# Shaping a nanobody interface for a bacteriocin immunity protein

The target is a bacteriocin immunity protein from Ligilactobacillus equi, possibly just one domain of it.

Target sequence: MKHEERLAELNNKLGAFYEALDNETAQALVREAYYQINQGSPQANYHAIPQAMQELKRGLGTLSMRRANYLTGQSALLWRELEPYTRQSFLQNIGLARGYFG

Starting nanobody (VHH): EVQLVESGGGLVQPGGSLRLSCAASGGTISDNTVGWFRQAPGKEREFVAAIYSRIDLTAYADSVKGRFTISADNSKNTAYLQMNSLKPEDTAVYYCAKESNYGRYDWGQGTLVTVSS

Structure prediction before any mutation:
Amino acid sequence: MKHEERLAELNNKLGAFYEALDNETAQALVREAYYQINQGSPQANYHAIPQAMQELKRGLGTLSMRRANYLTGQSALLWRELEPYTRQSFLQNIGLARGYFG
Amino acid sequence: EVQLVESGGGLVQPGGSLRLSCAASGGTISDNTVGWFRQAPGKEREFVAAIYSRIDLTAYADSVKGRFTISADNSKNTAYLQMNSLKPEDTAVYYCAKESNYGRYDWGQGTLVTVSS
């Protein structure tokens, strides 16, 4: 599957997740991740994706420390679909990141 | 494995201040969500404050907002909790926590804060 198709899948999941959230801080985190991974050339996006997804995960983690289970219903389901994209090994397996941790 | 070590607890009079430290090893504070929780005798552990310093995101419990400040010093790989205007109800063991995976935390050993006349 082409890199462009994999990125489009990620972008669609981020968009759906953004729309399912009712917390403005969480929406801002998603918007920033989307912005970071779609800023430039395919090579620039390739390098930005792991960091952007980790920042999204950690930002949501800060909100969840205050309030466990703040993701419910549709947003919880969509986060489960996005969670693999926060793992370097998954991104490498689908061609959205390089194996630079060796 | 990431290790977290709290320090700075002690006895303080009401209205006083303390600064707690959470030094991390085996991991980087700036790459992680770090928080403080506390547990008073006979009560459930409760959230106090959290920070993700890479994007300067903080969160506070309503009971401490305006009195406590969480911060991080990445050069020392340490998170801090500045506690001002302390009250007897702030008496508790304070625990530093780091989120390792969603909903999973690594915990420190705790540091006792006693606010009493």
């Amino acid at each position: 599957m082409k890199h462009e198709e994999r990125l489009a899948e990620l972008n669609n999941k981020l968009g759906a997740f953004y729309e399912a959230l009712d917390n403005e801080t969480a929406q801002a985190l998603v918007r920033e991740a989307y912005y970071q991974i779609n800023q430039g050339s395919p090579q620039a996006n390739y390098h930005a994706i792991p960091q952007a997804m980790q920042e999204l995960k950690r930002g949501l983690g800060t909100l969840s420390m205050r309030r466990a289970n703040y993701l419910t219903g549709q947003s919880a389901l969509l986060w489960r679909e996005l969670e693999p994209y926060t793992r370097q090994s998954f991104l490498q397996n689908i061609g959205l990141a390089r194996g630079y941790f060796g | 494995e990431v290790q977290l070590v709290e320090s700075g607890g002690g006895l303080v009079q009401p209205g006083g201040s303390l600064r707690l430290s959470c030094a991390a090893s085996g991991g980087t504070i700036s790459d992680n969500t770090v928080g403080w929780f506390r547990q008073a005798p006979g009560k459930e552990r409760e959230f106090v404050a959290a920070i993700y310093s890479r994007i300067d995101l903080t969160a506070y419990a309503d009971s401490v907002k305006g009195r406590f400040t969480i911060s991080a010093d990445n050069s020392k790989n340490t998170a801090y909790l500045q506690m001002n205007s302390l009250k007897p109800e702030d008496t508790a063991v304070y625990y530093c926590a780091k989120e390792s995976n969603y909903g999973r935390y690594d915990w420190g050993q705790g540091t006792l804060v006693t606010v009493s006349s």

All structures and binding effects here are computed, not measured. Numbering runs sequentially along each chain, without an antibody scheme.

The nanobody starts against a helical stretch of the target. From CDR1, Asp31, Asn32 and Thr33 hydrogen-bond to target Arg58. From CDR2, Tyr52, Arg54 and Ile55 gather around target Glu55, while Leu57 covers target Gly59 and Thr62. CDR3 rests on target Gly61, Ser64 and Met65. The framework joins in, with Phe37 and Phe47 against target Met65 and Asp62 salt-bridged to target Arg66.

## Trial 1

The Asp31Leu + Glu99Asn substitutions sharply reduce predicted affinity compared with the starting design. Asp31 in CDR1 normally bonds to target Arg58 through its backbone, and Glu99 in CDR3 lies against target Gly61. The variant has no reliable pose to inspect, though removing two acids near an arginine is a plausible cost.

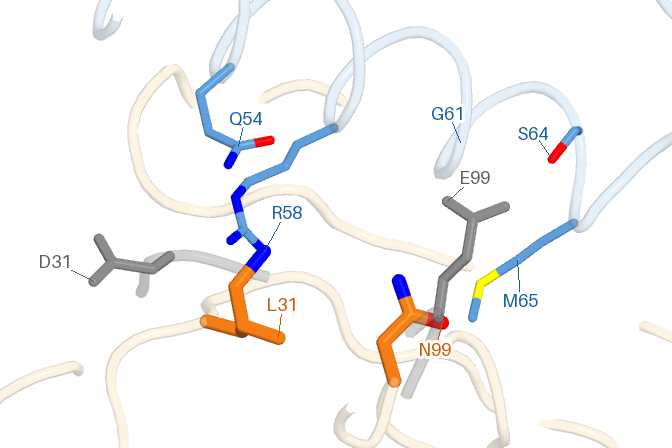
Glu99Asn and Asp31Leu with target Arg58, Gly61 and Ser64, showing old side chains in gray, new ones in orange and target residues in blue. Here and below, any dashes link polar atoms that lie close in one sampled model; some don't hold up in repeat predictions, and the text doesn't count them.

## Trial 2

Introducing Tyr52Arg + Tyr105Leu greatly lowers predicted affinity. The original rings lie against target Glu55 and Arg58 (Tyr52) and Met65 (Tyr105). No convincing complex emerges, so I can only suspect lost aromatic packing, or repulsion between the new arginine and target Arg58.

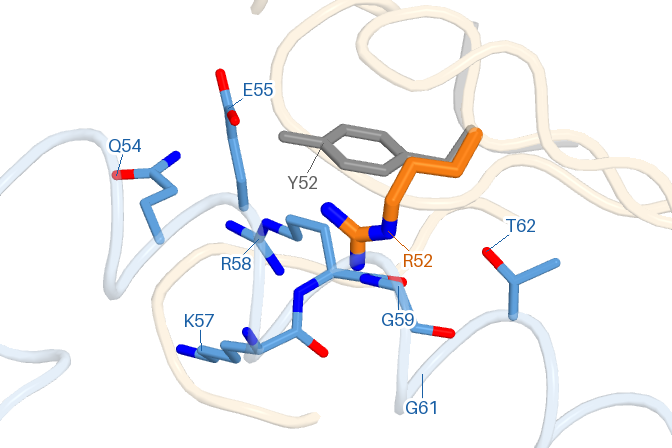
Tyr52Arg, overlaid on the earlier pose, with target Glu55 and Arg58.

## Trial 3

Think of Gly35Asn + Ile55Arg as a major downgrade to predicted binding. Gly35 in CDR1 only grazes target Met65, and Ile55 in CDR2 leans on target Glu55. Arginine beside glutamate sounds attractive, but the variant's placement is too uncertain to show a salt bridge or explain the loss.

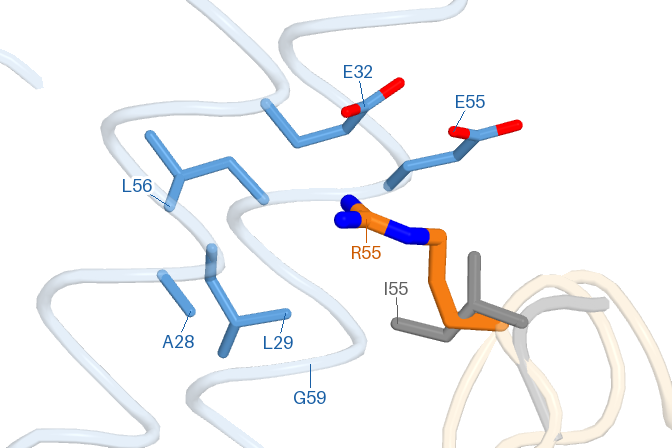
Ile55Arg, overlaid on the earlier pose, with target Leu29, Glu32 and Glu55.

## Trial 4

The short version for Ala59Ile + Asn101Asp: better predicted binding. In CDR2, Ala59 touches only target Arg66, whereas the larger, branched isoleucine also reaches Thr62 and Leu63. In CDR3, Asp101 turns a glancing contact with target Lys57 into a salt bridge. Either could explain the gain, which comes despite binder Asp62 losing its salt bridge. Both edits carry forward.

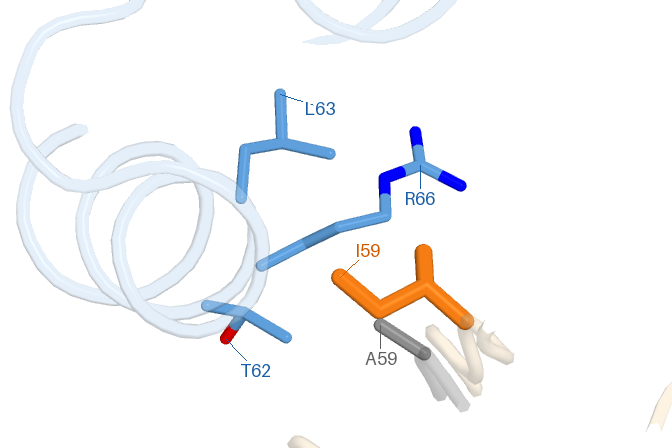
Ala59Ile with target Thr62, Leu63 and Arg66.

## Trial 5

The Thr33Pro substitution enhances predicted affinity over the best design so far. Threonine hydrogen-bonds to target Thr62 and the backbone of Arg58. Proline gives up those bonds, but keeps the packing against target Thr62 and Met65 and adds packing against Arg58. My reading is that a compact ring, perhaps also stiffening CDR1, is worth more here than a hydroxyl. Pro33 stays.

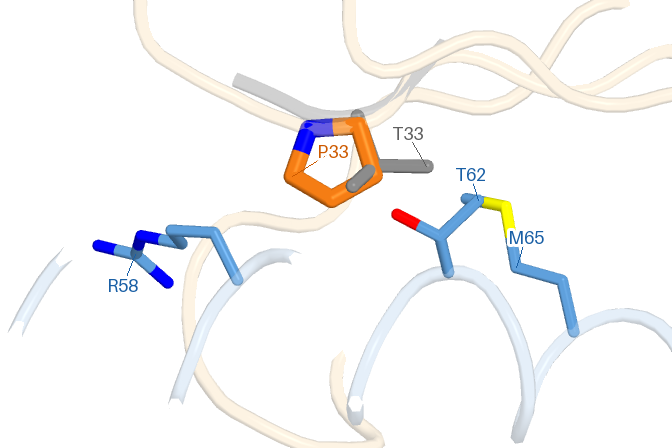
Thr33Pro with target Arg58, Thr62 and Met65.

## Trial 6

Introducing Tyr52Phe + Leu57Ala + Tyr102Phe lowers predicted affinity drastically. Before the edits, Tyr52 and Leu57 both cover target Gly59 and Thr62, while Tyr102 covers target Leu60, Gly61 and Ser64. Two hydroxyls and most of the leucine side chain go at once, and without a trustworthy pose their effects cannot be separated.

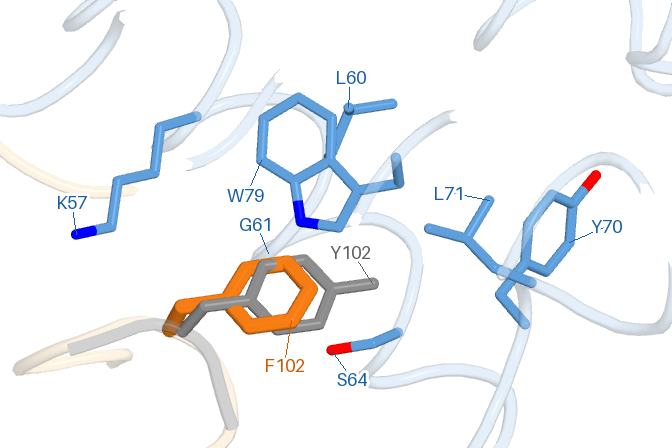
Tyr102Phe with target Leu60, Gly61 and Ser64.

## Trial 7

Think of Glu99Gln as roughly neutral for predicted binding. By now, Glu99 has a salt bridge to target Arg58. Glutamine gives that up, but hydrogen-bonds to target Ser64 and the Gly61 backbone and touches Met65. The trade appears even, suggesting that this charge is dispensable. The design keeps Glu99.

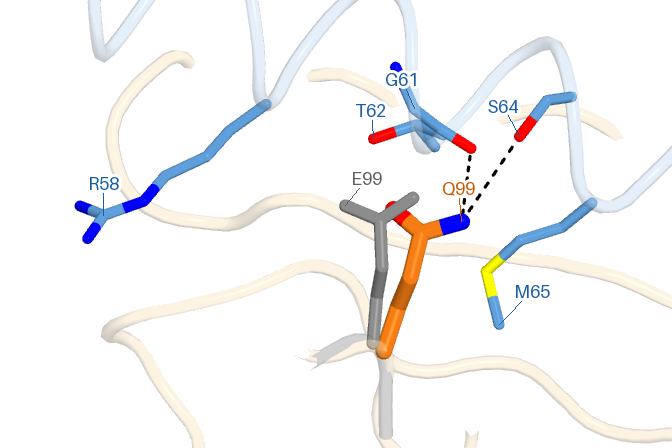
Glu99Gln with target Arg58, Gly61, Ser64 and Met65.

## Trial 8

The short version for Pro33Ser + Ile59Ala: much worse predicted binding. Serine restores the hydrogen bonds that threonine made, and alanine touches target Arg66 in place of Thr62 and Leu63. Binder Asp62 even regains its salt bridge. Those polar gains apparently cannot replace the packing of the proline and isoleucine.

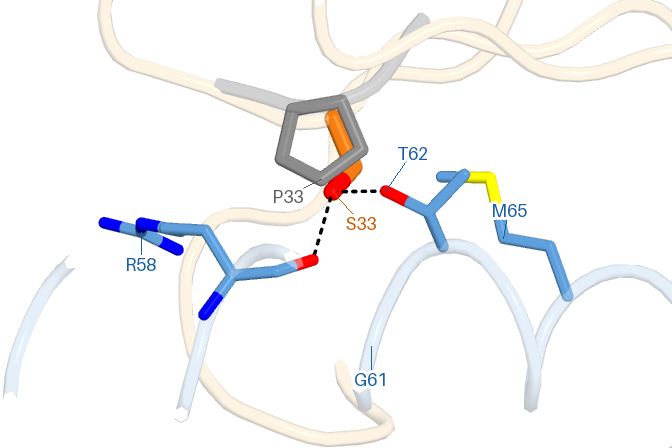
Pro33Ser with target Arg58, Thr62 and Met65.

## Trial 9

The Asp31Glu + Asp56Gly + Tyr102Trp substitutions enhance predicted affinity. Tryptophan keeps the tyrosine's contacts with target Leu60, Gly61 and Ser64, extends to Lys57, Tyr70, Leu71 and Trp79, and hydrogen-bonds to Ser64. Glu31 makes a backbone hydrogen bond to target Arg58, which Asp31 now only brushes. Position 56 has no lasting target contact either way.

The broad indole ring, reaching a largely hydrophobic patch, is the likeliest contributor, but this trial does not isolate it. All three edits join the best design so far.

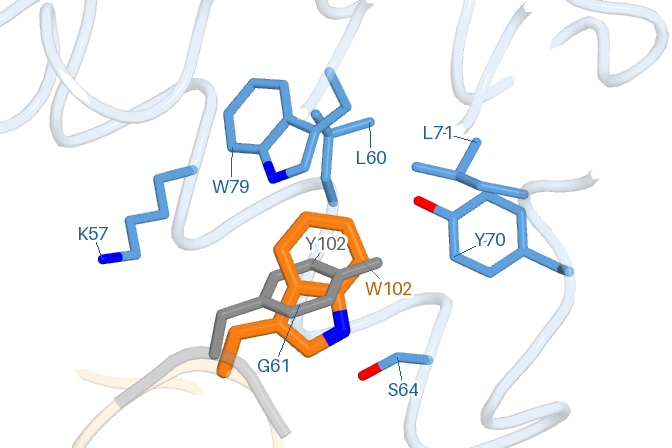
Tyr102Trp with target Lys57, Leu60, Ser64, Tyr70, Leu71 and Trp79.

## Trial 10

Introducing Pro33Gln + Tyr52Phe lowers predicted affinity substantially. Phenylalanine keeps the tyrosine's packing partners, while glutamine exchanges packing on target Thr62 for a hydrogen bond. Binder Glu31, Glu99 and Trp102 all lose hydrogen bonds. A more flexible CDR1 might unsettle the fit, though the missing tyrosine hydroxyl could also matter.

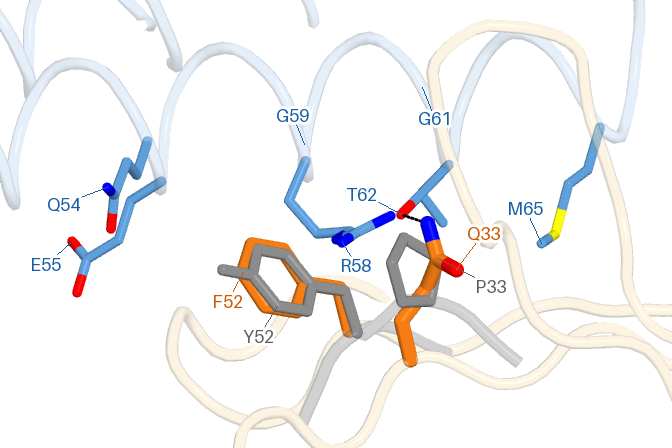
Tyr52Phe and Pro33Gln with target Glu55, Arg58, Thr62 and Met65.

## Trial 11

Think of Ile59Pro as a downgrade to predicted binding. Proline still touches target Thr62 but loses Leu63, which binder Leu57 picks up instead. It probably lacks the isoleucine's reach, and may also strain the strand it sits in.

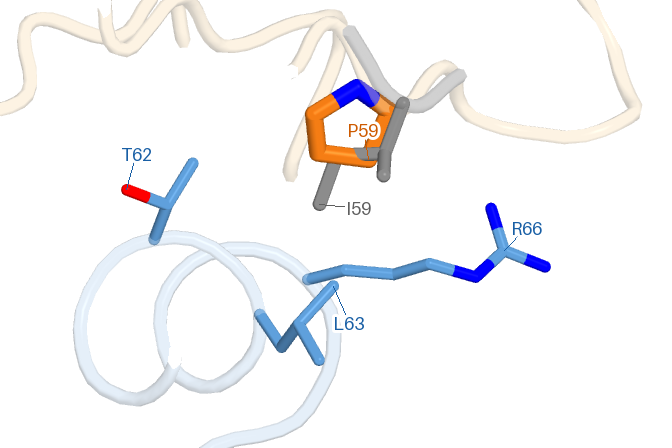
Ile59Pro with target Thr62, Leu63 and Arg66.

## Trial 12

The short version for Leu57Arg: far worse predicted binding. Leucine lies over target Gly59 and Thr62, and with arginine the complex has no dependable pose. A glycine leaves a shallow spot on a helix, which plausibly suits a nonpolar side chain better than a long, charged one.

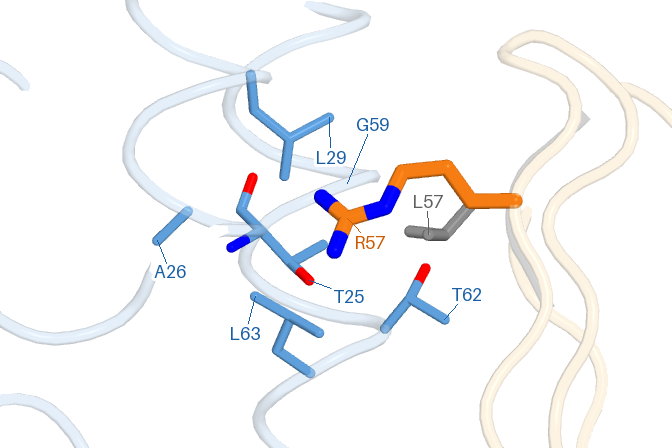
Leu57Arg, overlaid on the earlier pose, with target Leu29, Gly59, Thr62 and Leu63.

## Trial 13

The Arg54Ala + Ala97Leu + Tyr105Asn substitutions strongly reduce predicted affinity. Ala54 forfeits a salt bridge to target Glu55, and Asn105 loses the ring's contact with target Met65. Leu97 in CDR3 only skims that methionine, just as alanine does. The salt bridge between binder Asp101 and target Lys57 also disappears, so several losses may add up.

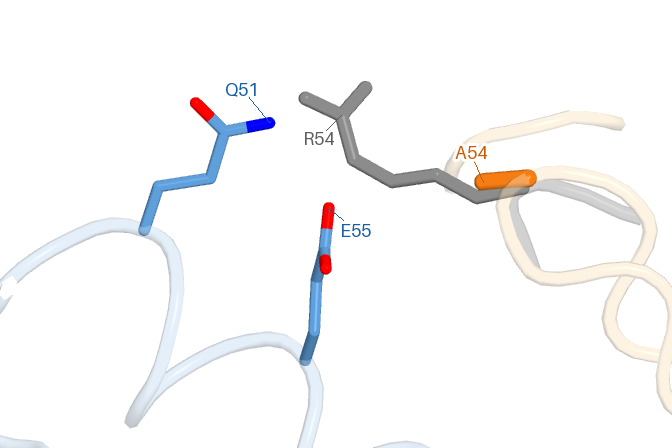
Arg54Ala with target Gln51 and Glu55.

## Trial 14

Introducing Asn32Asp + Gly35Phe lowers predicted affinity considerably. Both replace marginal contacts with closer ones: Asp32 forms a salt bridge with target Arg58, and Phe35 meets target Thr62 and Met65. However, binder Pro33 comes away from Arg58 and Thr62, and Glu31 loses its backbone bond. The new ring may be wedging CDR1 off the helix.

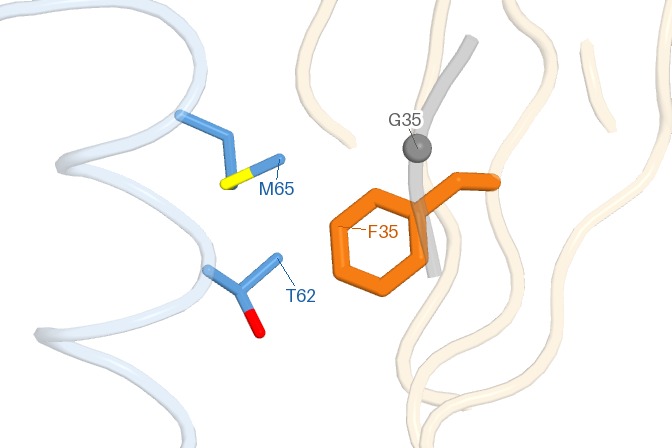
Gly35Phe with target Thr62 and Met65.

## Trial 15

Think of Gly35Leu + Trp102Met as a large downgrade to predicted binding. Leu35 gains packing against target Met65, but Met102 abandons the tryptophan's patch and just grazes target Lys57. The whole binder shifts, which could reflect crowding at 35, a missing anchor at 102, or both.

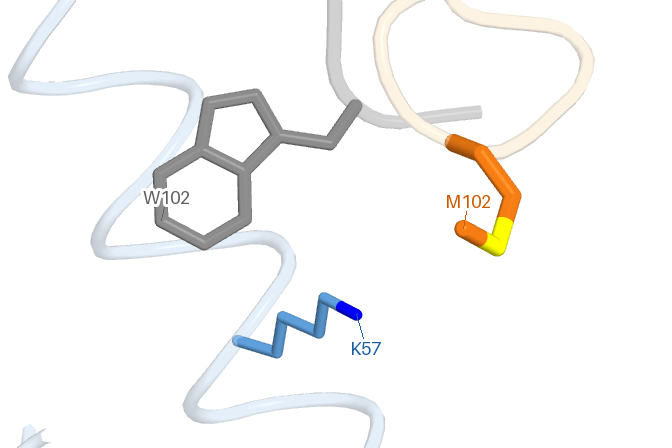
Trp102Met with target Lys57, the old binder overlaid on the new pose.

## Trial 16

The short version for Ile51Leu + Ile59Leu + Tyr105Arg: worse predicted binding. Position 51 stays out of steady contact, and Leu59 keeps target Thr62 and Leu63. Arg105 retains target Met65 and bonds to the Ser64 backbone, while binder Glu99 loses its bond to that serine. These modest changes do not clearly explain the decline.

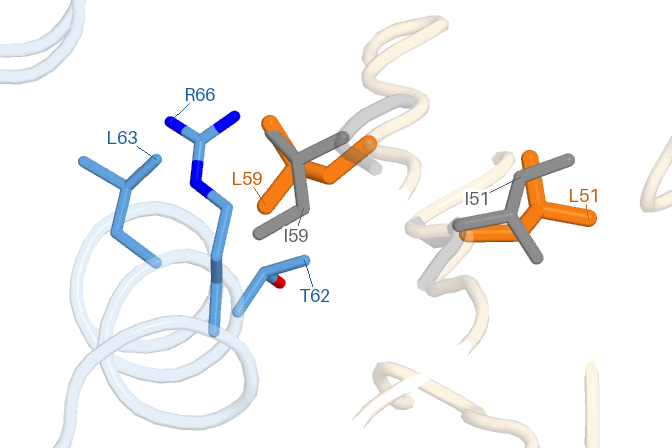
Ile59Leu and Ile51Leu with target Thr62, Leu63 and Arg66.

## Trial 17

The Glu31Gly + Trp102Tyr substitutions greatly reduce predicted affinity. Gly31 keeps the backbone bond to target Arg58, which needs no side chain. Tyr102 still covers the helix but loses target Tyr70, Leu71 and Trp79, along with the Ser64 hydrogen bond. That supports a role for the larger ring, although the glycine may contribute to the loss.

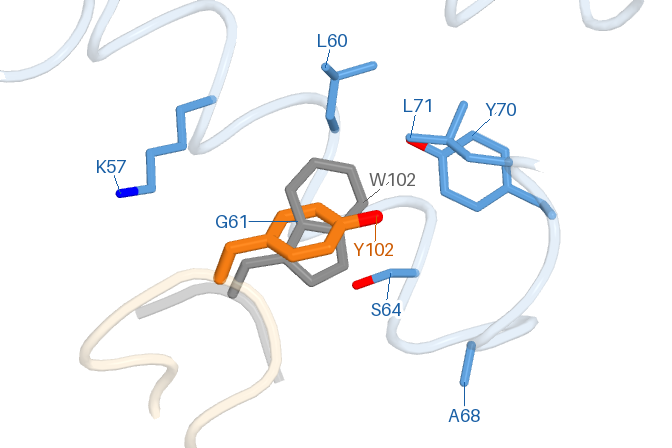
Trp102Tyr with target Lys57, Leu60, Ser64, Tyr70 and Leu71.

## Trial 18

Introducing Leu57Thr lowers predicted affinity. The shorter, more polar threonine keeps target Thr62 but lets go of Gly59, and binder Ile59 loses its own contact with Thr62. Together with the arginine result, this suggests that position 57 needs leucine's nonpolar bulk.

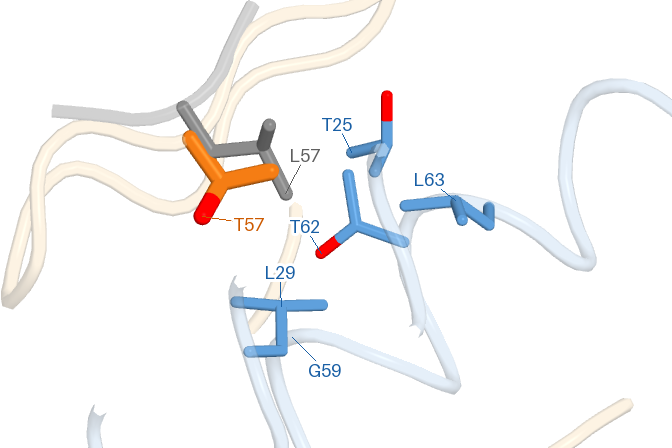
Leu57Thr with target Gly59, Thr62 and Leu63.

## Trial 19

Think of Ile59Tyr as a severe downgrade to predicted binding. Tyrosine keeps target Leu63 but trades Thr62 for Arg66, and binder Glu99 and Trp102 both lose their hydrogen bonds to target Ser64. The ring is probably too large, disturbing the fit as far away as CDR3.

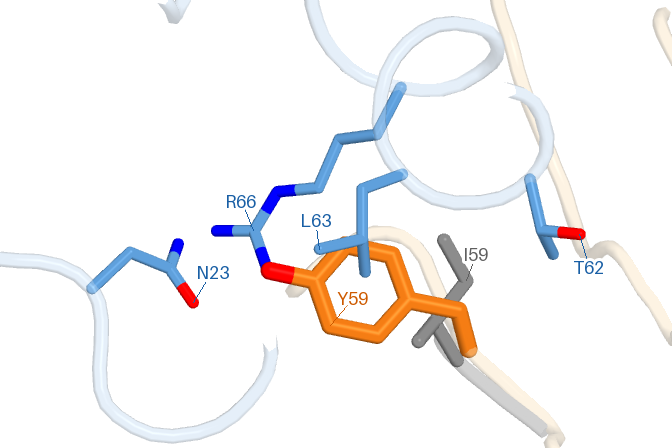
Ile59Tyr with target Thr62, Leu63 and Arg66.

## The final design

The best design comes from trial 9 and carries Asp31Glu + Thr33Pro + Asp56Gly + Ala59Ile + Asn101Asp + Tyr102Trp. Its modelled interface is confident, and it is predicted to bind far better than the starting design.

Final sequence: EVQLVESGGGLVQPGGSLRLSCAASGGTISENPVGWFRQAPGKEREFVAAIYSRIGLTIYADSVKGRFTISADNSKNTAYLQMNSLKPEDTAVYYCAKESDWGRYDWGQGTLVTVSS

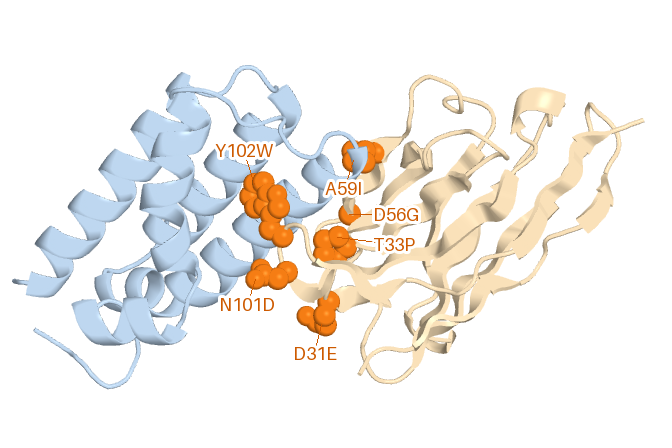
The whole final complex, with the target in pale blue, the binder in pale orange and side chains that differ from the start as orange spheres.

## What this target wants

The predictions favor close packing along the target helix from Glu55 to Arg66. Single edits give the firmest evidence: compact proline at binder position 33, leucine at 57 over target Gly59 and Thr62, and a medium-sized aliphatic residue at 59, with isoleucine bridging target Thr62 and Leu63. Position 99 accepts glutamate or glutamine.

Combined edits point, less certainly, to tryptophan at 102 reaching target Tyr70, Leu71 and Trp79, and to keeping Tyr52 and Tyr105. Binder Phe37, Phe47 and Ala50 also surround target Met65, but are untested. The favored design pairs charges at the edges, with Asp101 against target Lys57 and Arg54 against target Glu55.

The predictions argue against arginine or threonine at 57, proline or tyrosine at 59, and probably any enlargement of Gly35 or shrinking of Trp102. They also discourage chasing extra hydrogen bonds or salt bridges at the expense of packing that already fits.